The target is a MarR family transcriptional regulator from Actinomycetes.

Target sequence: MIRGPDIERPSFMEEEVDREQSGSDLEAVTSAVLTASRVLVSISARSLAAAEDRLTLPQFRMLLVLGRAETKLVTLAERLAVNSSTAMRMADRLAAAGFLQREVNPHNRRETLLRLTDSGRQIVDEVSARRKAEIGAIISRMSPAKRRALIAAMKEFNEAAGEPPAHVPFPLGWPDTQAP

Starting minibinder sequence: MSSYSEENELDELLLLMAVISFRRAVRDPGNADRYRREARSIAEDVLRDSRSPILRAAARALLRLIRRRFGQ

All structures and binding effects described here are computed predictions, not measurements.

Round 1 makes L13D+L16V in the binder's first helix, where L13 packs against target V127 and R131, and L16 against target S44 and L48. The variant is predicted to perform worse than the incumbent, the starting design. D13 forms a salt bridge with target R131 and both new residues touch L48, but their contacts with V127 and S44 are gone. Shortening both leucines may leave too little nonpolar contact in this setting.

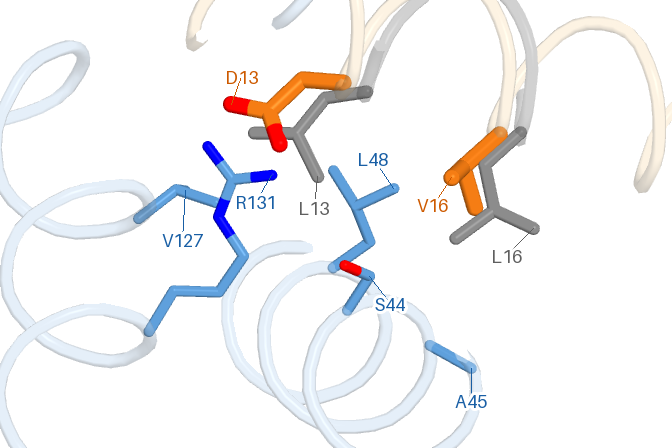
L13D+L16V near target S44, L48, V127 and R131, with old side chains gray, new ones orange and target residues blue. These views use one predicted model apiece and draw its polar contacts as dashes; the text goes by what most predictions agree on, which may be fewer bonds.

Round 2 makes D45Y+D49E in the second helix, where D45 pairs with target R61 and R79, and D49 with R79. With these edits, predicted binding goes down. Y45 lies against target V65, R68 and R79, while E49 keeps the R79 bridge and adds a backbone hydrogen bond with R68. Aromatic packing probably fails to replace a negative charge between two arginines.

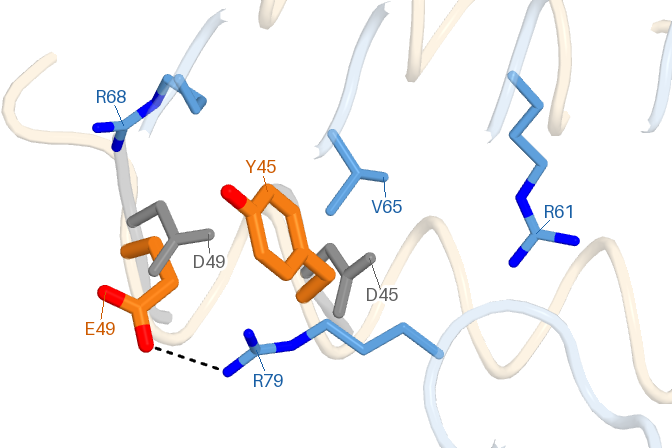
D45Y+D49E beside target R61, V65, R68 and R79.

Round 3 tests E9Y+L13K+D45S+R48M. Binder E9 engages target R131 and K132, L13 touches V127 and R131, D45 bridges R61 and R79, and R48 sits near the like-charged R79. The variant's predicted affinity sinks far below the incumbent's. No reliable binding arrangement emerges, so the new contacts are unknown. Removing two acids and adding a lysine plausibly suits this basic surface poorly.

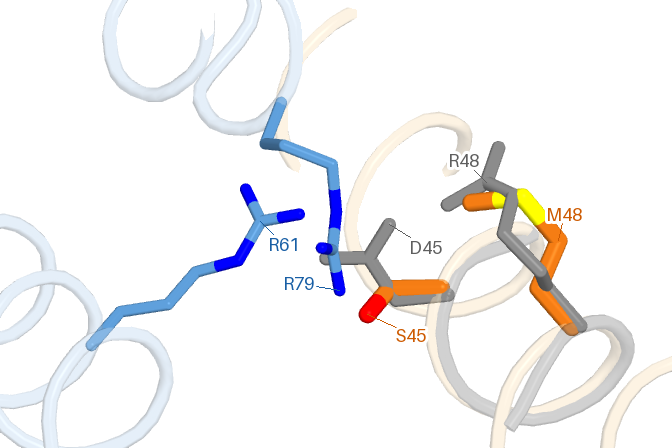
D45S+R48M near target R61 and R79, with the variant overlaid on the incumbent's pose.

Round 4 introduces L14Y+R37Q. Binder L14 rests on target L64, and R37 only grazes target A81. The variant performs worse than the incumbent in the prediction. Y14 keeps the L64 contact and hydrogen-bonds to target R61, which loses its backbone hydrogen bond with binder S41, while Q37 makes no lasting contact. The larger ring may disturb how R61 is held.

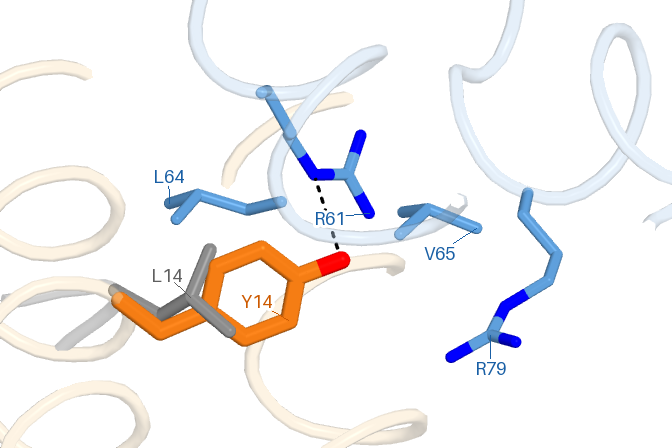
L14Y among target R61, L64, V65 and R79.

Round 5 combines Y4D+L10I+L13Y+A58G. Binder Y4 touches target P164, L10 touches L64 and V124, and L13 touches V127 and R131, while A58 has no stable partner. Predicted binding stays about where it was. Y13 keeps the leucine's partners, reaches target L48, and hydrogen-bonds to S47 and the V127 backbone. I10 retains only target L64, and D4 merely brushes A166, so gains and losses may cancel. The edits are not kept.

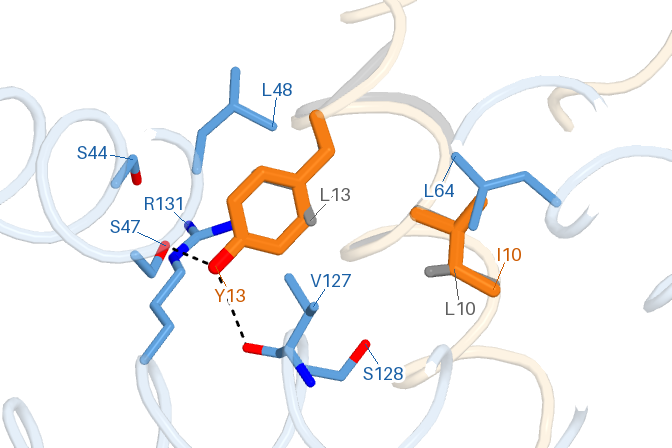
L13Y+L10I with target S47, L48, L64, V127 and R131.

Round 6 makes L10F+E38D+D45K+D49S. Binder L10 sits on target L64 and V124, E38 skims P58 and R61, and D45 and D49 both pair with R79, with D45 also reaching R61. Computed affinity falls far below the incumbent's. The variant cannot be placed on the target with confidence. A lysine facing two arginines is a likely liability, though the other edits may contribute.

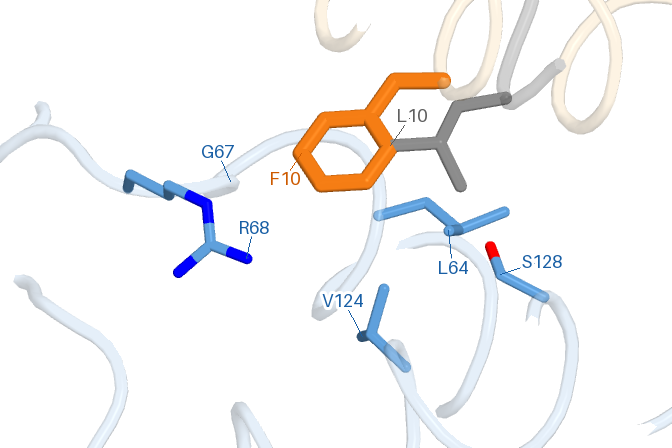
L10F near target L64, G67, R68, V124 and S128.

Round 7 tests Y4F+E9Q+R48K+I54S. Binder Y4 contacts target P164, E9 engages R131 and K132, R48 lies near R79, and I54, in the third helix, rests on A161 and E163. The variant is predicted to perform on par with the incumbent, which stays. F4 moves to target A166, Q9 keeps the backbone bond with R131, K48 remains near R79, and S54 hydrogen-bonds to E163. The bridge to target K132 appears dispensable here.

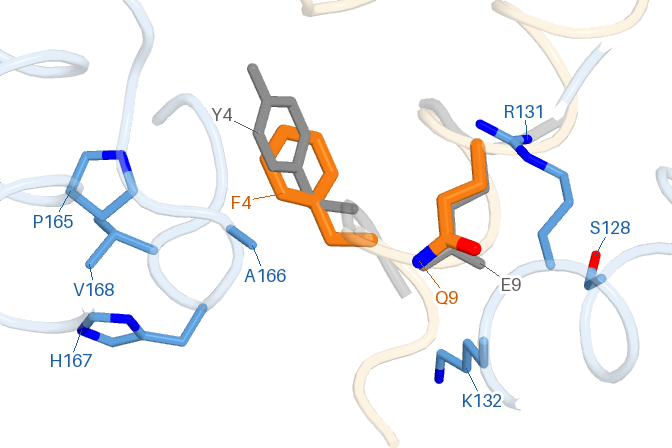
E9Q+Y4F near target R131, K132 and A166.

Round 8 introduces Y4A+E12H+D45Y+D49E. Binder Y4 touches target P164, E12 pairs with R131, and the two aspartates serve the R61 and R79 patch. Modelled binding goes down. The binder shifts, A4 loses contact, H12 hydrogen-bonds to target R131, and Y45 and E49 both engage R68 and R79. As in round 2, the missing charge at binder position 45 is a plausible cause.

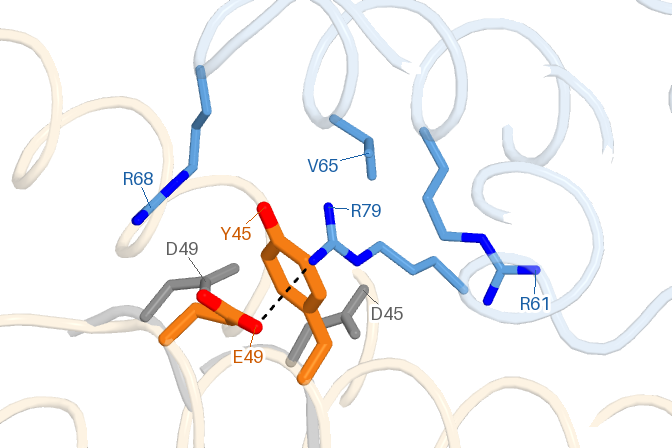
D45Y+D49E with target R61, V65, R68 and R79.

Round 9 combines E7R+N8D+E9I+D45E. Binder E7 and N8 lightly touch target R68 and E163, respectively, E9 engages R131 and K132, and D45 bridges R61 and R79. Expected affinity drops below the incumbent's. The complex is too uncertain for its contacts to explain the result, although R7 and D8 could each face a like charge on the target.

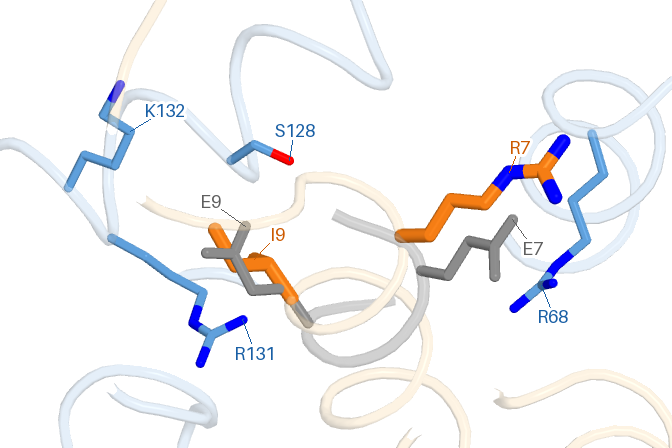
E9I+E7R near target R68, S128, R131 and K132.

Round 10 makes L10I+E12H+L13D+D49E. Binder L10 contacts target L64 and V124, E12 pairs with R131, L13 rests on V127 and R131, and D49 pairs with R79. The variant is predicted to perform better than the incumbent and replaces it.

I10 extends its packing to target G67 and R68. D13 takes over the bridge to target R131 while touching L64 and V127, and H12 lies against R131 and hydrogen-bonds to S44. Target R68 gains a backbone hydrogen bond with binder E49 and a salt bridge with binder E7, although some bridges elsewhere lapse. Since L13D also appears in the weaker round 1 variant, its value seems to depend on context, perhaps on removing the neighboring acid at position 12. No single edit can take the credit.

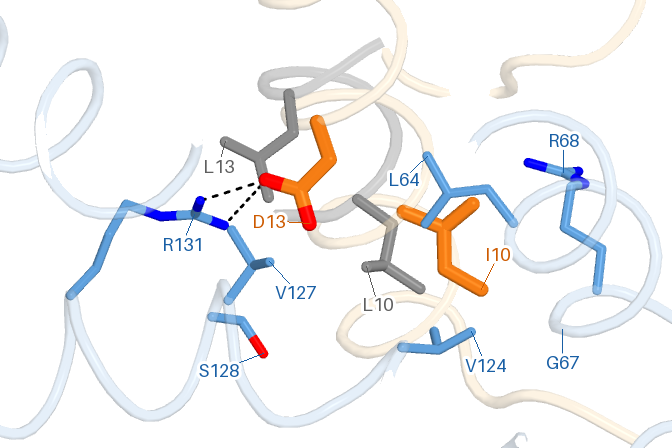
L13D+L10I among target L64, G67, R68, V124, V127 and R131.

Round 11 tests S41G+D45Y on the new incumbent, in which S41 hydrogen-bonds to target R61 and D45 pairs with target R79. Predicted binding goes down sharply. G41 only grazes R79, and Y45 rests on target V65 and R79 without a charge pair. The second helix probably suffers from losing two polar anchors, and glycine may also loosen the helix itself.

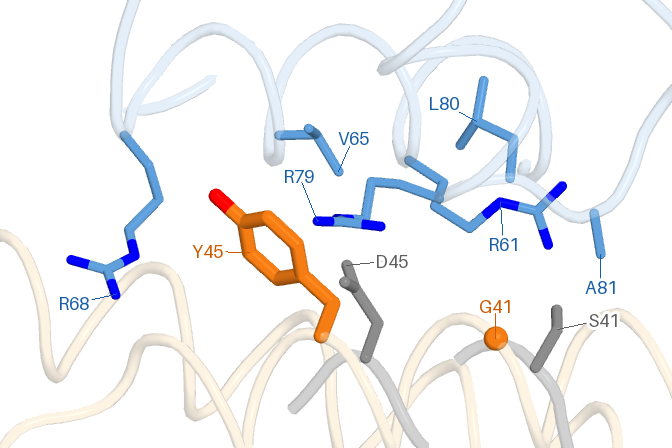
D45Y+S41G beside target R61, V65, R68 and R79.

Round 12 introduces E6Y+M17I. Binder E6 has no stable partner, while M17 sits among target L48, L57, F60 and R61. Predicted affinity rises above the incumbent's, and both edits are carried forward. Y6 hydrogen-bonds to target R121 and D125, and I17 keeps all of the methionine's partners. Binder L14 and I20 gain packing against target R61 and L57, respectively, while binder I10 leaves target V124. The gain may come from the new polar anchor, a closer fit around the more rigid isoleucine, or both.

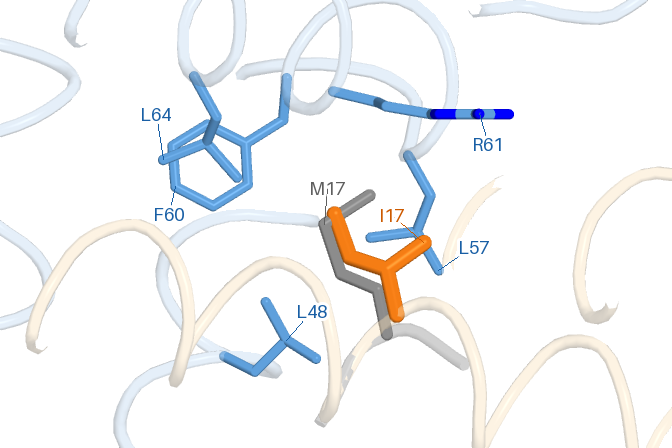
M17I among target L48, L57, F60, R61 and L64.

Round 13 combines Y4E+Y6R+S21N+A58H. Binder Y4 now contacts target E163 and F170, Y6 bonds to R121 and D125, and S21 and A58 lack steady partners. Modelled performance is on par with the incumbent, which is retained. The binder shifts and E4 loses contact. R6 pairs with target D125 but approaches the like-charged R121, N21 brushes L57, and H58 reaches P171 and L172. The new contacts may simply offset those lost.

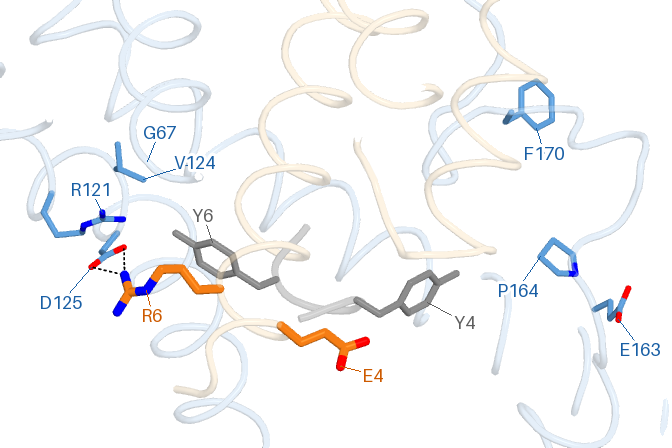
Y6R+Y4E near target R121, D125, E163 and F170.

Round 14 makes D13H+R51L. Binder D13 pairs with target R131 and touches L64 and V127, while R51, in a loop, lies against target W174. Computed binding goes down steeply. H13 contacts target L64, V127 and S128 but forms no salt bridge, and L51 has no lasting contact. Losing the R131 pair, the W174 contact or both could account for the drop.

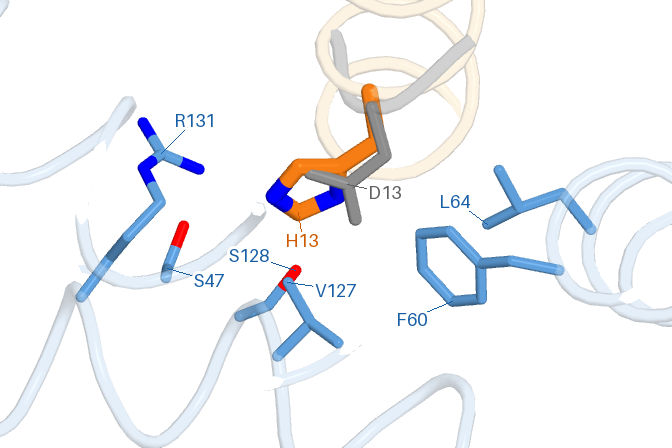
D13H among target L64, V127, S128 and R131.

Round 15 tests L16A+I54A. Binder L16 rests on target S44 and L48, and I54 on target E163. Predicted affinity stays about level, and the incumbent stands. A16 just reaches L48, A54 forms a backbone hydrogen bond with E163, and binder E49 gains a bridge to target R79. Neither large side chain seems essential here, although gains elsewhere may mask a cost.

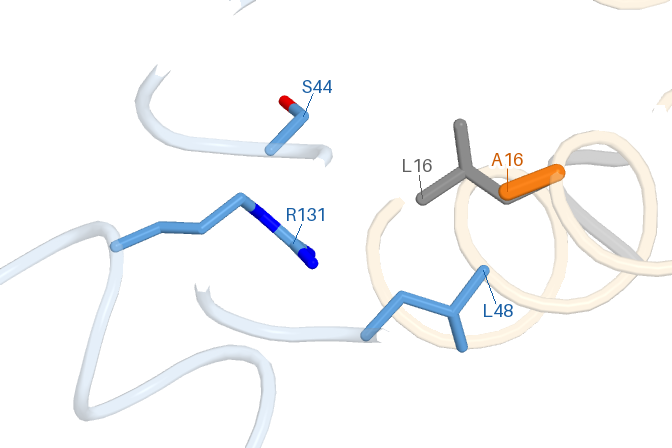
L16A beside target S44, L48 and R131.

Round 16 introduces Y4D+H12E+D45F+I54V. In the incumbent, Y4 contacts target E163 and F170, H12 engages S44 and R131, D45 bridges both R61 and R79, and I54 touches E163. The variant is expected to perform worse. D4 and E12 make only glancing contacts, F45 lies on target R68 and R79, and V54 stays at E163. The lost salt bridges at position 45 are again suspect, as is the lost bond to target S44.

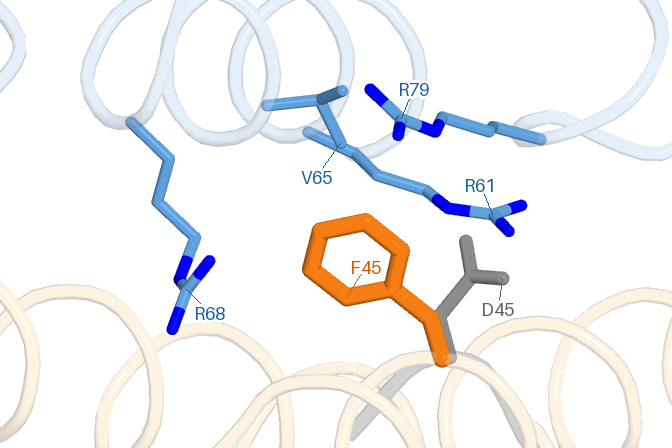
D45F near target R61, V65, R68 and R79.

Round 17 combines E9K+I20P+S41K+S52A. Binder E9 touches target S128 and pairs with R131, I20 rests on L48 and L57, and S41 and S52 hydrogen-bond to R61 and E163, respectively. Predicted binding goes down by a wide margin. No dependable complex is obtained. Lysines near target arginines may be repelled, and proline probably distorts the first helix.

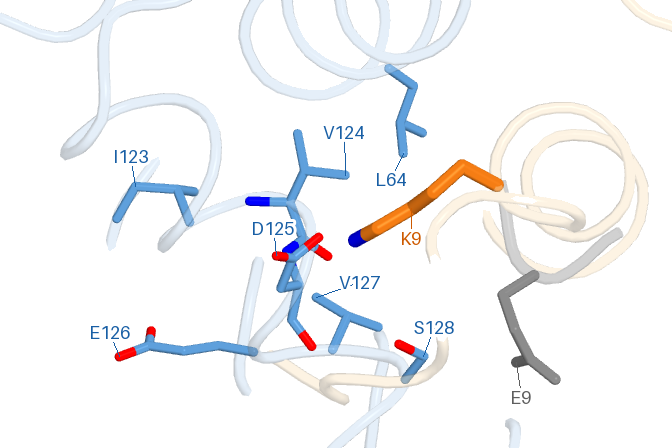
E9K near target V124, D125, V127 and S128, with the variant overlaid on the incumbent's pose.

Round 18 makes Y4Q+L14I+D45E+R51V. Binder Y4 contacts target E163 and F170, L14 rests on R61 and L64, D45 bridges R61 and R79, and R51 touches W174. Modelled affinity sinks far below the incumbent's. Q4 and V51 lose contact, I14 keeps only target L64, and E45 bridges R61 but merely touches R79. Binder H12 and S41 also lose their hydrogen bonds to the target. Several losses probably add up, even though two of the edits are chemically conservative.

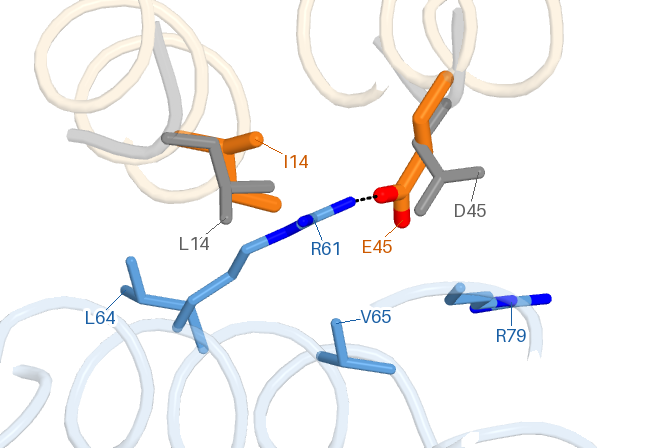
D45E+L14I with target R61, L64, V65 and R79.

The best design overall is the round 12 variant, which carries E6Y+L10I+E12H+L13D+M17I+D49E. It is predicted to bind far better than the starting design, with a confidently modelled interface.

Final sequence: MSSYSYENEIDHDLLLIAVISFRRAVRDPGNADRYRREARSIAEDVLRESRSPILRAAARALLRLIRRRFGQ

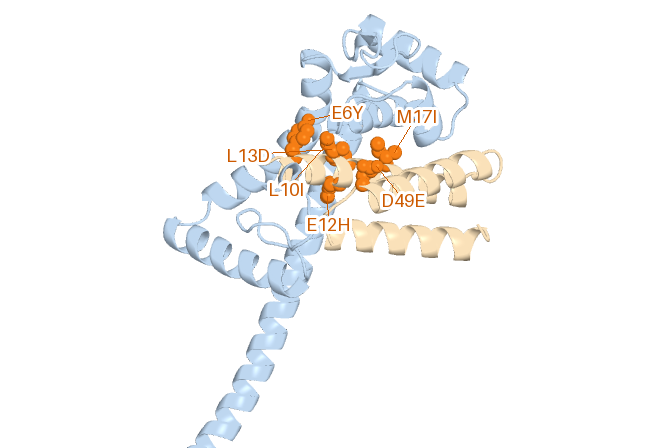
The final complex, with the target pale blue, the binder pale orange and side chains that differ from the start as orange spheres.

The predictions favor a binder with a nonpolar first-helix face bordered by acids that meet the target's arginines. Aliphatic side chains at binder positions 10, 14, 17 and 20 cover target L48, L57, F60 and L64. Around them, binder E7 and D11 pair with target R68, E9 and D13 with target R131, and the basic R24 with target E52. Hydrogen-bonding rings appear useful at binder position 6, facing target R121 and D125, and position 12, facing target S44, although each arrives together with other edits.

Beyond that helix, the predictions favor serine at binder position 41 for target R61, aspartate at 45 between target R61 and R79, and arginine at 51 against target W174. Every variant that replaces D45, even with glutamate, is predicted to bind less well, though none changes it alone. Binder positions 4, 54 and 58 appear more tolerant. The changes to avoid are those that trade the D45 salt bridges for aromatic packing, place lysines opposite target R61, R79 or R131, or put proline or glycine at helical positions that contact the target.